Interviewer: The surface this nanobody covers is a patch of strands and adjoining loops on the bacterial large ribosomal subunit protein bL17.

The target sequence: MRHRKAGKKLSRNASHRRALLRNLVTELLRHGRIKTTLAKAKAMQSVAEKMITLGKRGDLHARRQALSFIQSKDMVHELFDTIAARYADRHGGYTRVLKLGQRQGDAAHIAIIELVEEK

The starting nanobody: QVQLVESGGGLVQAGGSLRLSCAVSGRTSNIYAMGWFRQAPGKEREFVATIIGGVDYTLYADSVKGRFTISRDTAKNMVFLQMNSLKIEDTALYYCAVALKMARTVAELKTNYDYWGQGTQVTVSS

Predicted structure:
């Protein structure tokens, strides 16, 4: 099968992409840095920074919006009460991507995405 | 203030093995990467291996890849270098180093280290 119906593939791919981004962003917030492909790191970067911006707002609406994506109450609590406070005086640029070059085997470009440390 | 103490160096025959240890103390909460470097007499210090904290990523110089393994004990703030299949060319003073700053490129992982130990001598004989 060399091709698929675009509508069905895009719908399944969009659902799978959202679930993947949820997991990656959640793991980034939990651990502070993760290793993944460069493509995934770039795709998740804006989403991760949006979550941190929600944490900086701190209101109930922002918490509900963050919870609808992250779907972990403990992780949203950590985001709003601990992580976001690190960036109170920063306006964007909460994450950084380190390009690590190509992985052996499938030649995928790998990277580390990490939360920026204030120091 | 970060202090590093290397140990495990010594005299070993070619083909043998040694395990170097590095104990890191002081303000260790912001360690980004821990690495090993070496310097043979009359030569410039060269990168050997590094490990980035919090992720499973290691980087090796081509000359040691497949023979050396870097590892870390985060709870004890220690880094290790297991050196197998040692060659006469591996004779050098081995330094442990710590980077506090996040690297922007892989090249910075080979060069940008903030604190250094005094070194432990590894001598490989025929």
């Amino acid at each position: 099968m060399r091709h698929r119906k675009a509508g069905k593939k895009l719908s399944r791919n969009a659902s799978h992409r959202r679930a993947l981004l949820r997991n990656l962003v959640t793991e980034l917030l939990r651990h502070g840095r993760i290793k993944t492909t460069l493509a995934k790191a770039k795709a998740m970067q804006s989403v991760a920074e949006k979550m941190i911006t929600l944490g900086k707002r701190g209101d109930l609406h922002a918490r509900r919006q963050a919870l609808s994506f992250i779907q972990s109450k403990d992780m949203v609590h950590e985001l709003f009460d601990t992580i976001a406070a690190r960036y109170a005086d920063r306006h964007g640029g909460y994450t950084r991507v380190l390009k690590l070059g190509q992985r052996q085997g499938d030649a995928a470009h790998i990277a580390i995405i990490e939360l920026v440390e204030e120091k | 203030q970060v202090q590093l103490v290397e140990s495990g160096g010594g005299l070993v025959q070619a083909g043998g093995s040694l395990r170097l240890s590095c104990a890191v103390s002081g303000r260790t909460s912001n360690i980004y990467a821990m690495g090993w470097f070496r310097q043979a007499p009359g030569k410039e210090r060269e990168f050997v291996a590094t490990i980035i904290g919090g992720v499973d990523y290691t980087l090796y110089a081509d000359s040691v890849k497949g023979r050396f393994t870097i590892s870390r004990d985060t709870a004890k703030n220690m880094v290790f270098l297991q050196m197998n299949s040692l060659k006469i060319e591996d004779t050098a003073l081995y330094y442990c180093a710590v980077a506090l700053k996040m690297a922007r490129t892989v090249a910075e992982l080979k060069t940008n280290y903030d604190y250094w130990g005094q070194g432990t001598q590894v001598t490989v004989s025929s």

With residues numbered sequentially along each chain, how do the two meet?

Designer: Every structure and outcome here is a computed prediction, with nothing measured in a lab. The target offers hydrophobic I34, L98, L100 and I112 among charged R33, K35, R96, E114 and E117. The binder's CDR1 lies by R33 and E114, CDR2 makes backbone hydrogen bonds with R33 and K35, and CDR3 reaches from R96 to L100. Each step edits the incumbent, the best design so far.

Interviewer: We begin with V55W. The binder's V55, in CDR2, rests against the target's R33, I34 and I112. Does this variant represent an improvement in predicted binding?

Designer: No, a large regression, and the model cannot place the binder reliably. Tryptophan is probably too bulky for a spot where a compact valine sits between backbone hydrogen bonds.

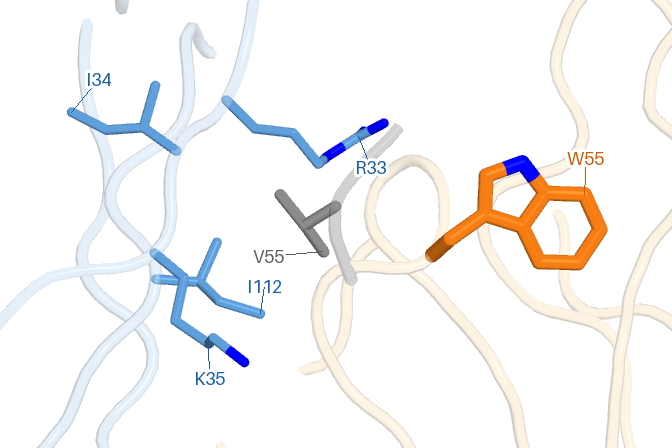
V55W laid onto the earlier pose near R33, I34, K35 and I112, with the old side chain gray, the new one orange and target residues blue. Each close-up shows one of several predicted models, with close polar atoms joined by dashes; only those that persist from model to model count as bonds in the text.

Interviewer: Next come V55F, M102I and T105G. Besides that valine, they replace CDR3's M102, which lies against the target's R96, E114, V116 and E117, and T105, which grazes L98. Is the binder improved?

Designer: It appears not; predicted binding worsens greatly, and no dependable pose emerges. Another aromatic at 55 may be responsible, but the edits cannot be separated.

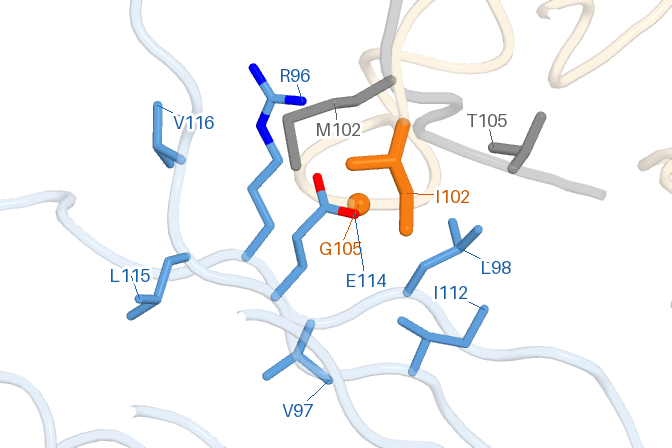
M102I and T105G, with target residues including R96, L98, E114 and V116.

Interviewer: The binder's R104, in CDR3, sits near a like charge, the target's R96. For R104E, which way does predicted binding move?

Designer: Downward: it deteriorates. E104 settles against R96, but without a salt bridge. Reversing the charge ought to relieve repulsion, so the contacts leave this loss unexplained.

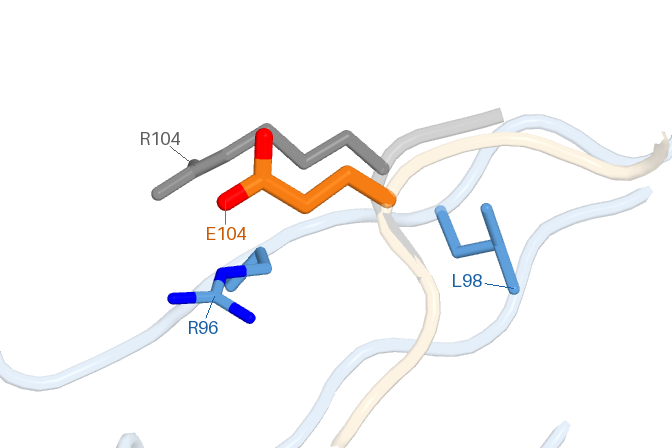
R104E beside the target's R96 and L98.

Interviewer: G54, in CDR2, only skims the target's R33. Does G54W bring stronger predicted binding than the incumbent's?

Designer: No, it weakens. W54 reaches R33, I34 and I112, and the binder's R104 now leans on R96. However, Y32 and V55 lose their packing against R33, and G53 loses its backbone hydrogen bond there. The ring seems to gain its place by displacing its neighbors.

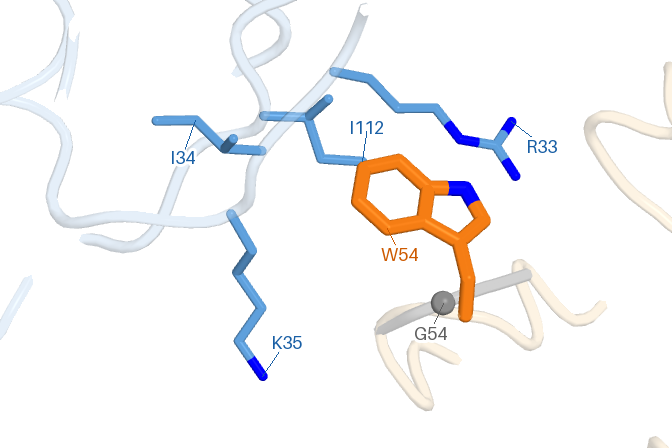
G54W near R33, I34, K35 and I112, with the old binder laid onto the new pose.

Interviewer: Now M102L with T105L, replacing the methionine that spans the target's R96 to E117 and the threonine at the edge of L98. Is that a predicted improvement?

Designer: No, a steep regression, with no trustworthy pose. Branched leucine may fit less well than slender, flexible methionine, though the edit at 105 could equally be the cause.

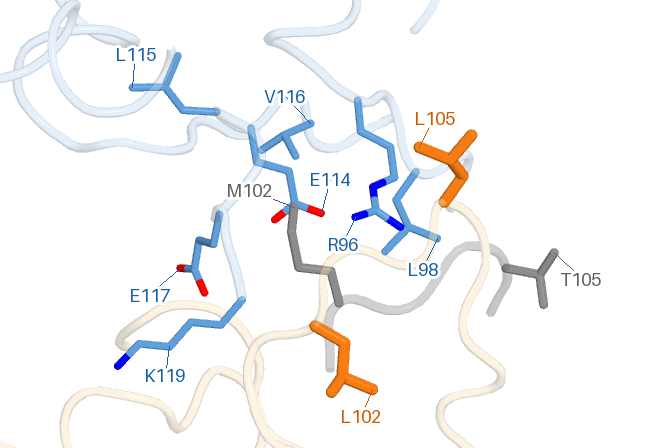
M102L and T105L laid onto the earlier pose, near R96, L98, E114 and V116.

Interviewer: R104W removes the positive charge beside the target's R96 in a different way. Is the binder improved by it?

Designer: It appears not; predicted binding falls sharply and the binder's placement becomes uncertain. Glutamate also lost ground, so removing that charge is evidently not enough, and a large ring may disturb CDR3 as well.

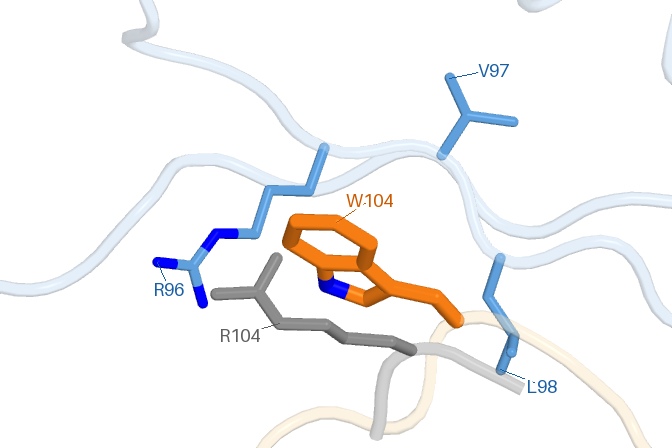
R104W with the target's R96, V97 and L98.

Interviewer: Take G54V and Y57R together in CDR2. The glycine skims the target's R33, while the tyrosine covers L100 and I112. What is the direction of any predicted change?

Designer: Far downward, without a convincing pose. Arginine would bring charge onto a hydrophobic patch, and valine would restrict the backbone where glycine allows freedom. Either could contribute.

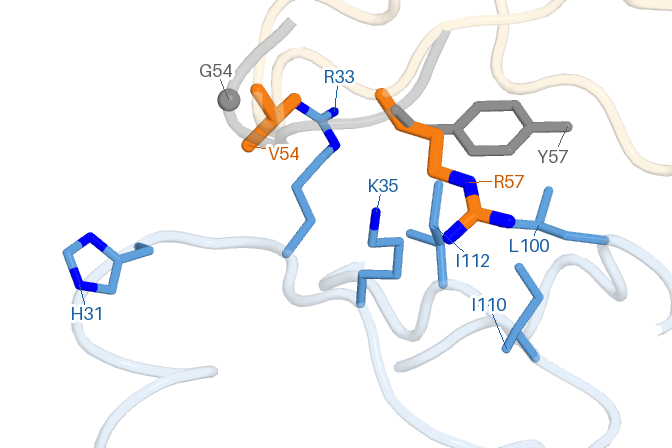
Y57R and G54V laid onto the earlier pose, near R33, K35, L100 and I112.

Interviewer: N30Q comes paired with M102W. CDR1's N30 just brushes the target's K119, and M102 still spans R96, E114, V116 and E117. Does stronger predicted binding result?

Designer: No, it weakens. Q30 rests on K119, but W102 keeps only R96, and the binder's Y32 loses its hydrogen bond to E114. The lost methionine packing is a plausible cause, though it isn't isolated.

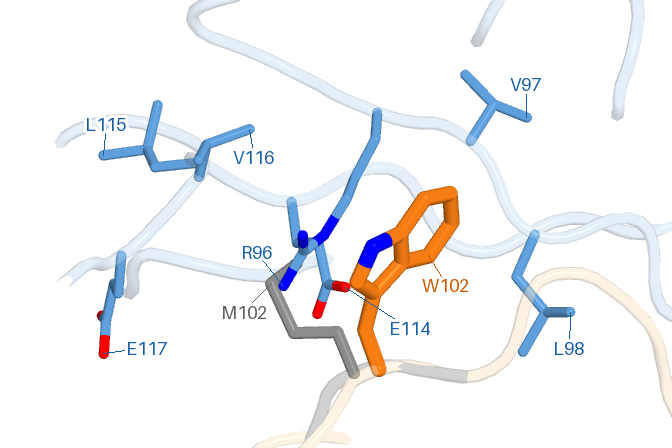
M102W among target residues including R96, L98, E114, V116 and E117.

Interviewer: Y57M alone swaps the ring over the target's L100 and I112 for a flexible hydrophobic chain. Does that represent a predicted improvement?

Designer: No, a large regression, and the model finds no settled arrangement. Hydrophobicity alone seems insufficient. Since the arginine variant also fared badly, I infer that this patch suits tyrosine's broad, rigid face.

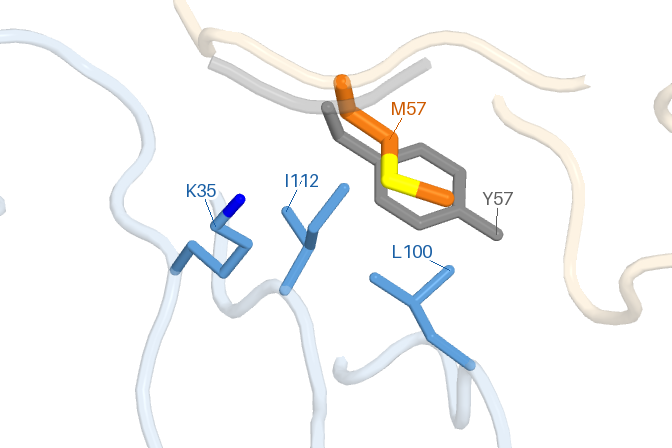
Y57M near the target's K35, L100 and I112.

Interviewer: Consider V55A with V106F. The binder's V55 contacts R33, I34 and I112, and V106, in CDR3, touches L100. Is the binder improved?

Designer: It appears not; predicted binding is much worse, with no reliable pose. Alanine could leave a gap, while phenylalanine could crowd L100. The pairing hides which matters more.

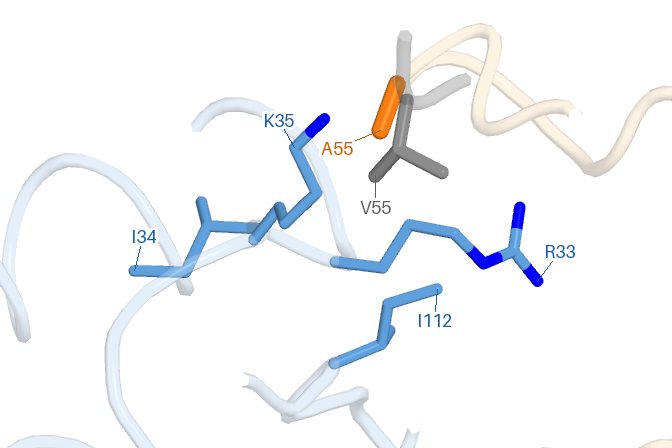
V55A laid onto the earlier pose beside R33, I34, K35 and I112.

Interviewer: CDR1's Y32 lies against the target's R33 and E114 and hydrogen-bonds to E114. Y32F removes its hydroxyl. Which way does predicted binding go?

Designer: Upward: it improves, and this becomes the incumbent. F32 keeps R33 but lets go of E114. The binder's M102 shifts from V116 and E117 toward L98 and I112. That more hydrophobic seat for methionine probably outweighs the lost hydrogen bond.

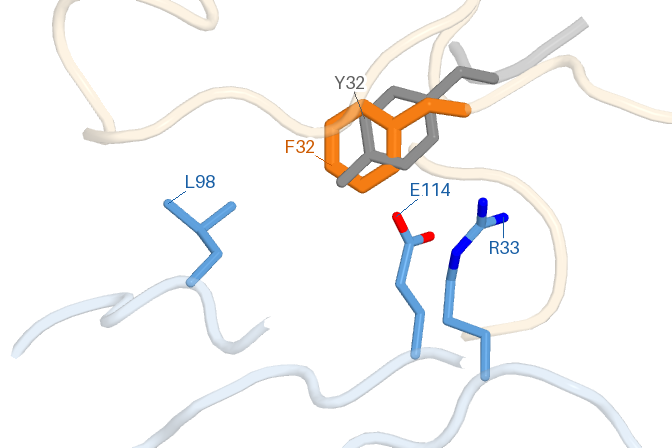
Y32F with the target's R33, L98 and E114.

Interviewer: In this incumbent, R104 merely grazes the target's L98. Does R104Q bring stronger predicted binding?

Designer: No; it about matches the incumbent, so arginine stays. Glutamine grazes L98 too. In this pose the position seems peripheral enough to accept a neutral polar side chain.

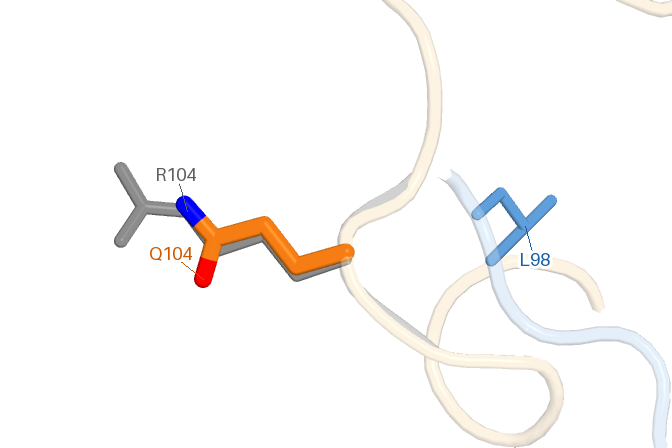
R104Q next to the target's L98.

Interviewer: Now G53Q and V55Q. G53 makes a backbone hydrogen bond with the target's R33, and V55 nestles against R33, I34, K35 and I112. Is this a predicted improvement?

Designer: No, a severe regression. Q53 preserves its bond, while Q55 hydrogen-bonds to the backbone of R33 and K35 and still touches I34, K35 and I112. But the binder's D56 loses its backbone bond to K35. Glutamine may be competing with the main-chain pairing, although neither edit is isolated.

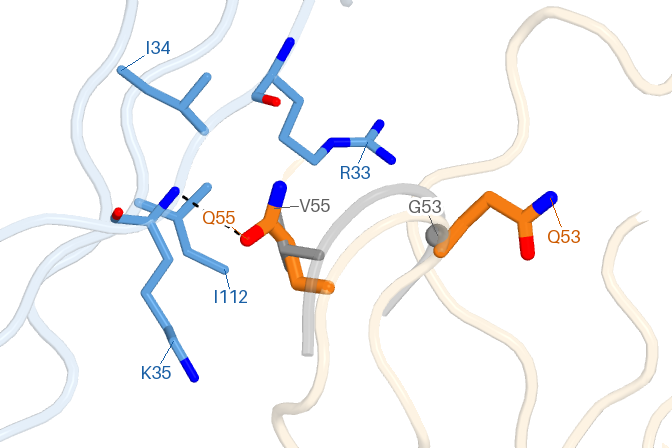
V55Q and G53Q beside R33, I34, K35 and I112.

Interviewer: N30R is combined with A103P. N30 has only glancing contact with the target's E117 and K119, as does CDR3's A103 with L98. Is the binder improved?

Designer: It appears so in the prediction, and both edits join the incumbent. R30 lies against E117 and forms a salt bridge with it, P103 rests on L98, and the binder's F32 gains L98 and E114. Arginine complements the acidic loop, and proline may stiffen CDR3, but the credit belongs to the pair.

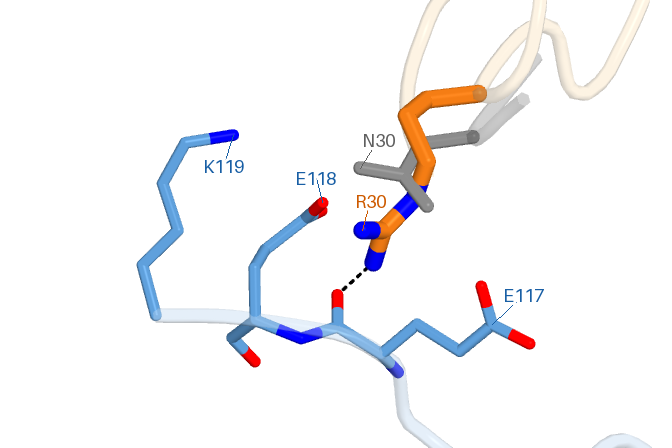
N30R near the target's E117, E118 and K119.

Interviewer: Then S29F, G53V and R104E. CDR1's S29 has no lasting target contact, G53 bonds through its backbone to the target's R33, and R104 grazes L98. What is the predicted direction?

Designer: Upward: binding improves, and all three are carried forward. F29 stays clear of the target, V53 keeps the backbone bond, and E104 still grazes L98. The binder's R30 gains a hydrogen bond to the backbone of G32, so the benefit may be indirect. R104E hurt when made alone earlier; here it may act differently or simply be offset by its companions.

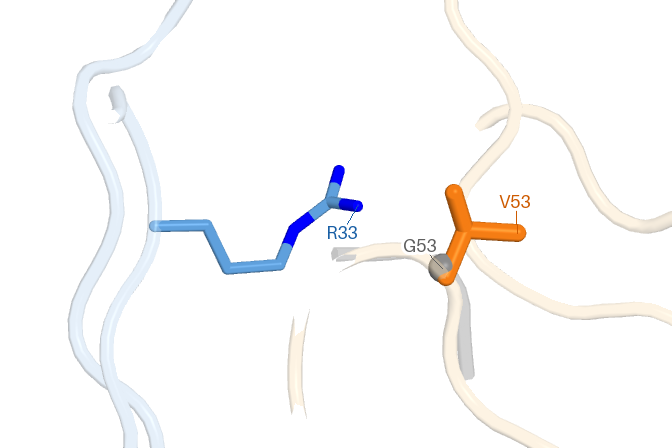
G53V alongside the target's R33.

Interviewer: Next are R30E, V55T and K101A. R30 now forms salt bridges with the target's E114 and E117 and bonds to the backbone of G32 and L115, despite the nearby positive R33. V55 contacts R33, I34, K35 and I112, and CDR3's K101 rests on E118. Does predicted binding strengthen?

Designer: No, it weakens greatly. E30 and A101 make no persistent contacts, and T55 keeps only R33 and I112. The binder's D56 gains a salt bridge to K35 but loses its backbone bond there, I31 loses its backbone bond to R33, and M102 leaves V97. Placing glutamate opposite glutamates is a likely culprit, though the other edits also shed contacts.

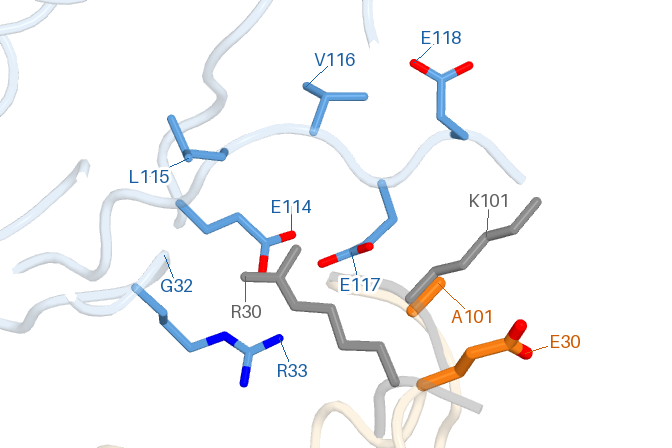
R30E and K101A, with target residues including G32, E114, L115, E117 and E118.

Interviewer: The binder's F32 sits against the target's R33, L98 and E114. Does F32K represent a predicted improvement?

Designer: No, a large regression. K32 forms salt bridges with E114 and E117, and M102 picks up R33. But the ring's packing is gone, the lysine lies near positive R33, and the binder's R30 loses its links to G32 and E114. Lysine seems to compete for partners that R30 already serves.

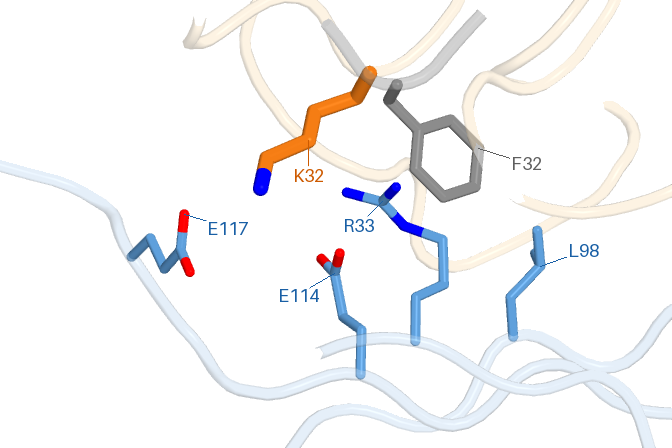
F32K among the target's R33, L98, E114 and E117.

Interviewer: F32R replaces that same ring on R33, L98 and E114, together with T105I, where threonine brushes L98. Is the binder improved?

Designer: It appears not; predicted binding worsens greatly. R32 bridges to E114 and E117 and presses against like-charged R33, while I105 still only brushes L98. The binder's R30 again loses G32 and E114, now touching K119. The resemblance to the lysine variant points toward position 32 as the problem.

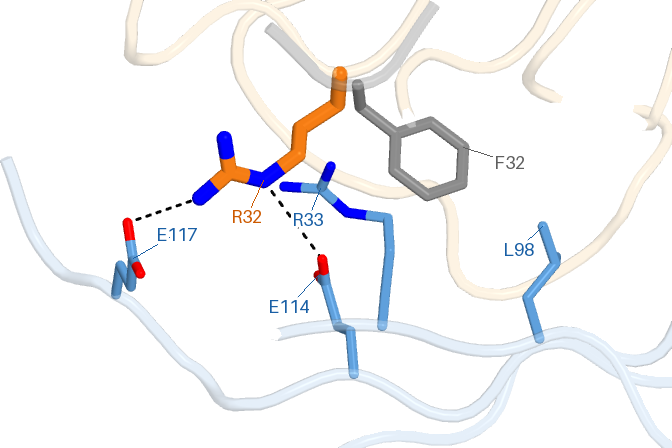
F32R among the target's R33, L98, E114 and E117.

Interviewer: Which design comes out best overall?

Designer: The incumbent carrying S29F, N30R, Y32F, G53V, A103P and R104E. Its predicted binding is far better than the start's, and its interface is modelled with confidence.

Its sequence: QVQLVESGGGLVQAGGSLRLSCAVSGRTFRIFAMGWFRQAPGKEREFVATIIVGVDYTLYADSVKGRFTISRDTAKNMVFLQMNSLKIEDTALYYCAVALKMPETVAELKTNYDYWGQGTQVTVSS

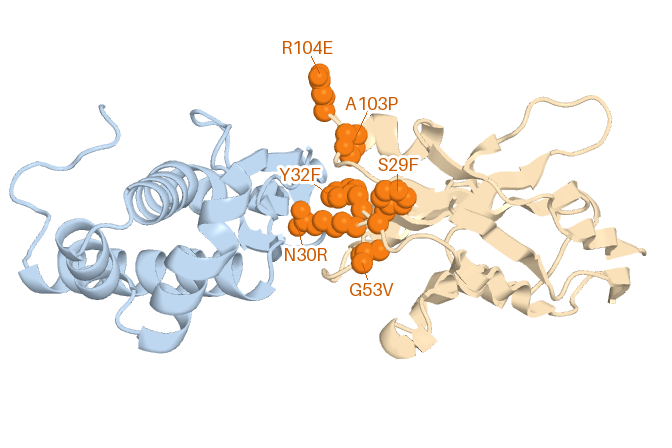
The whole final complex, with the target pale blue, the binder pale orange and side chains that differ from the start as orange spheres.

Interviewer: So what does this target want from a binder?

Designer: The predictions favor backbone hydrogen bonds from binder positions 31 and 53 to the target's R33, and from 56 to K35. Beside these, they favor compact valine at 55 against I34 and I112, with glycine kept at 54.

Over the hydrophobic patch, the best model has phenylalanine at 32 and proline at 103 on L98, flexible methionine at 102 reaching L98 and I112, and tyrosine at 57 and valine at 106 on L100. At the acidic edge, it has arginine at 30 facing E114 and E117, and lysine at 101 by E118. Several of these preferences rest on combined edits, so they are less certain than those at 32 and 57.

The predictions argue against tryptophan at 54, 55 or 104, losing the ring at 57, and positive charge at 32, and more tentatively against negative charge at 30. New contacts, even salt bridges, tend not to pay when they displace the backbone bonds or the packing already in place.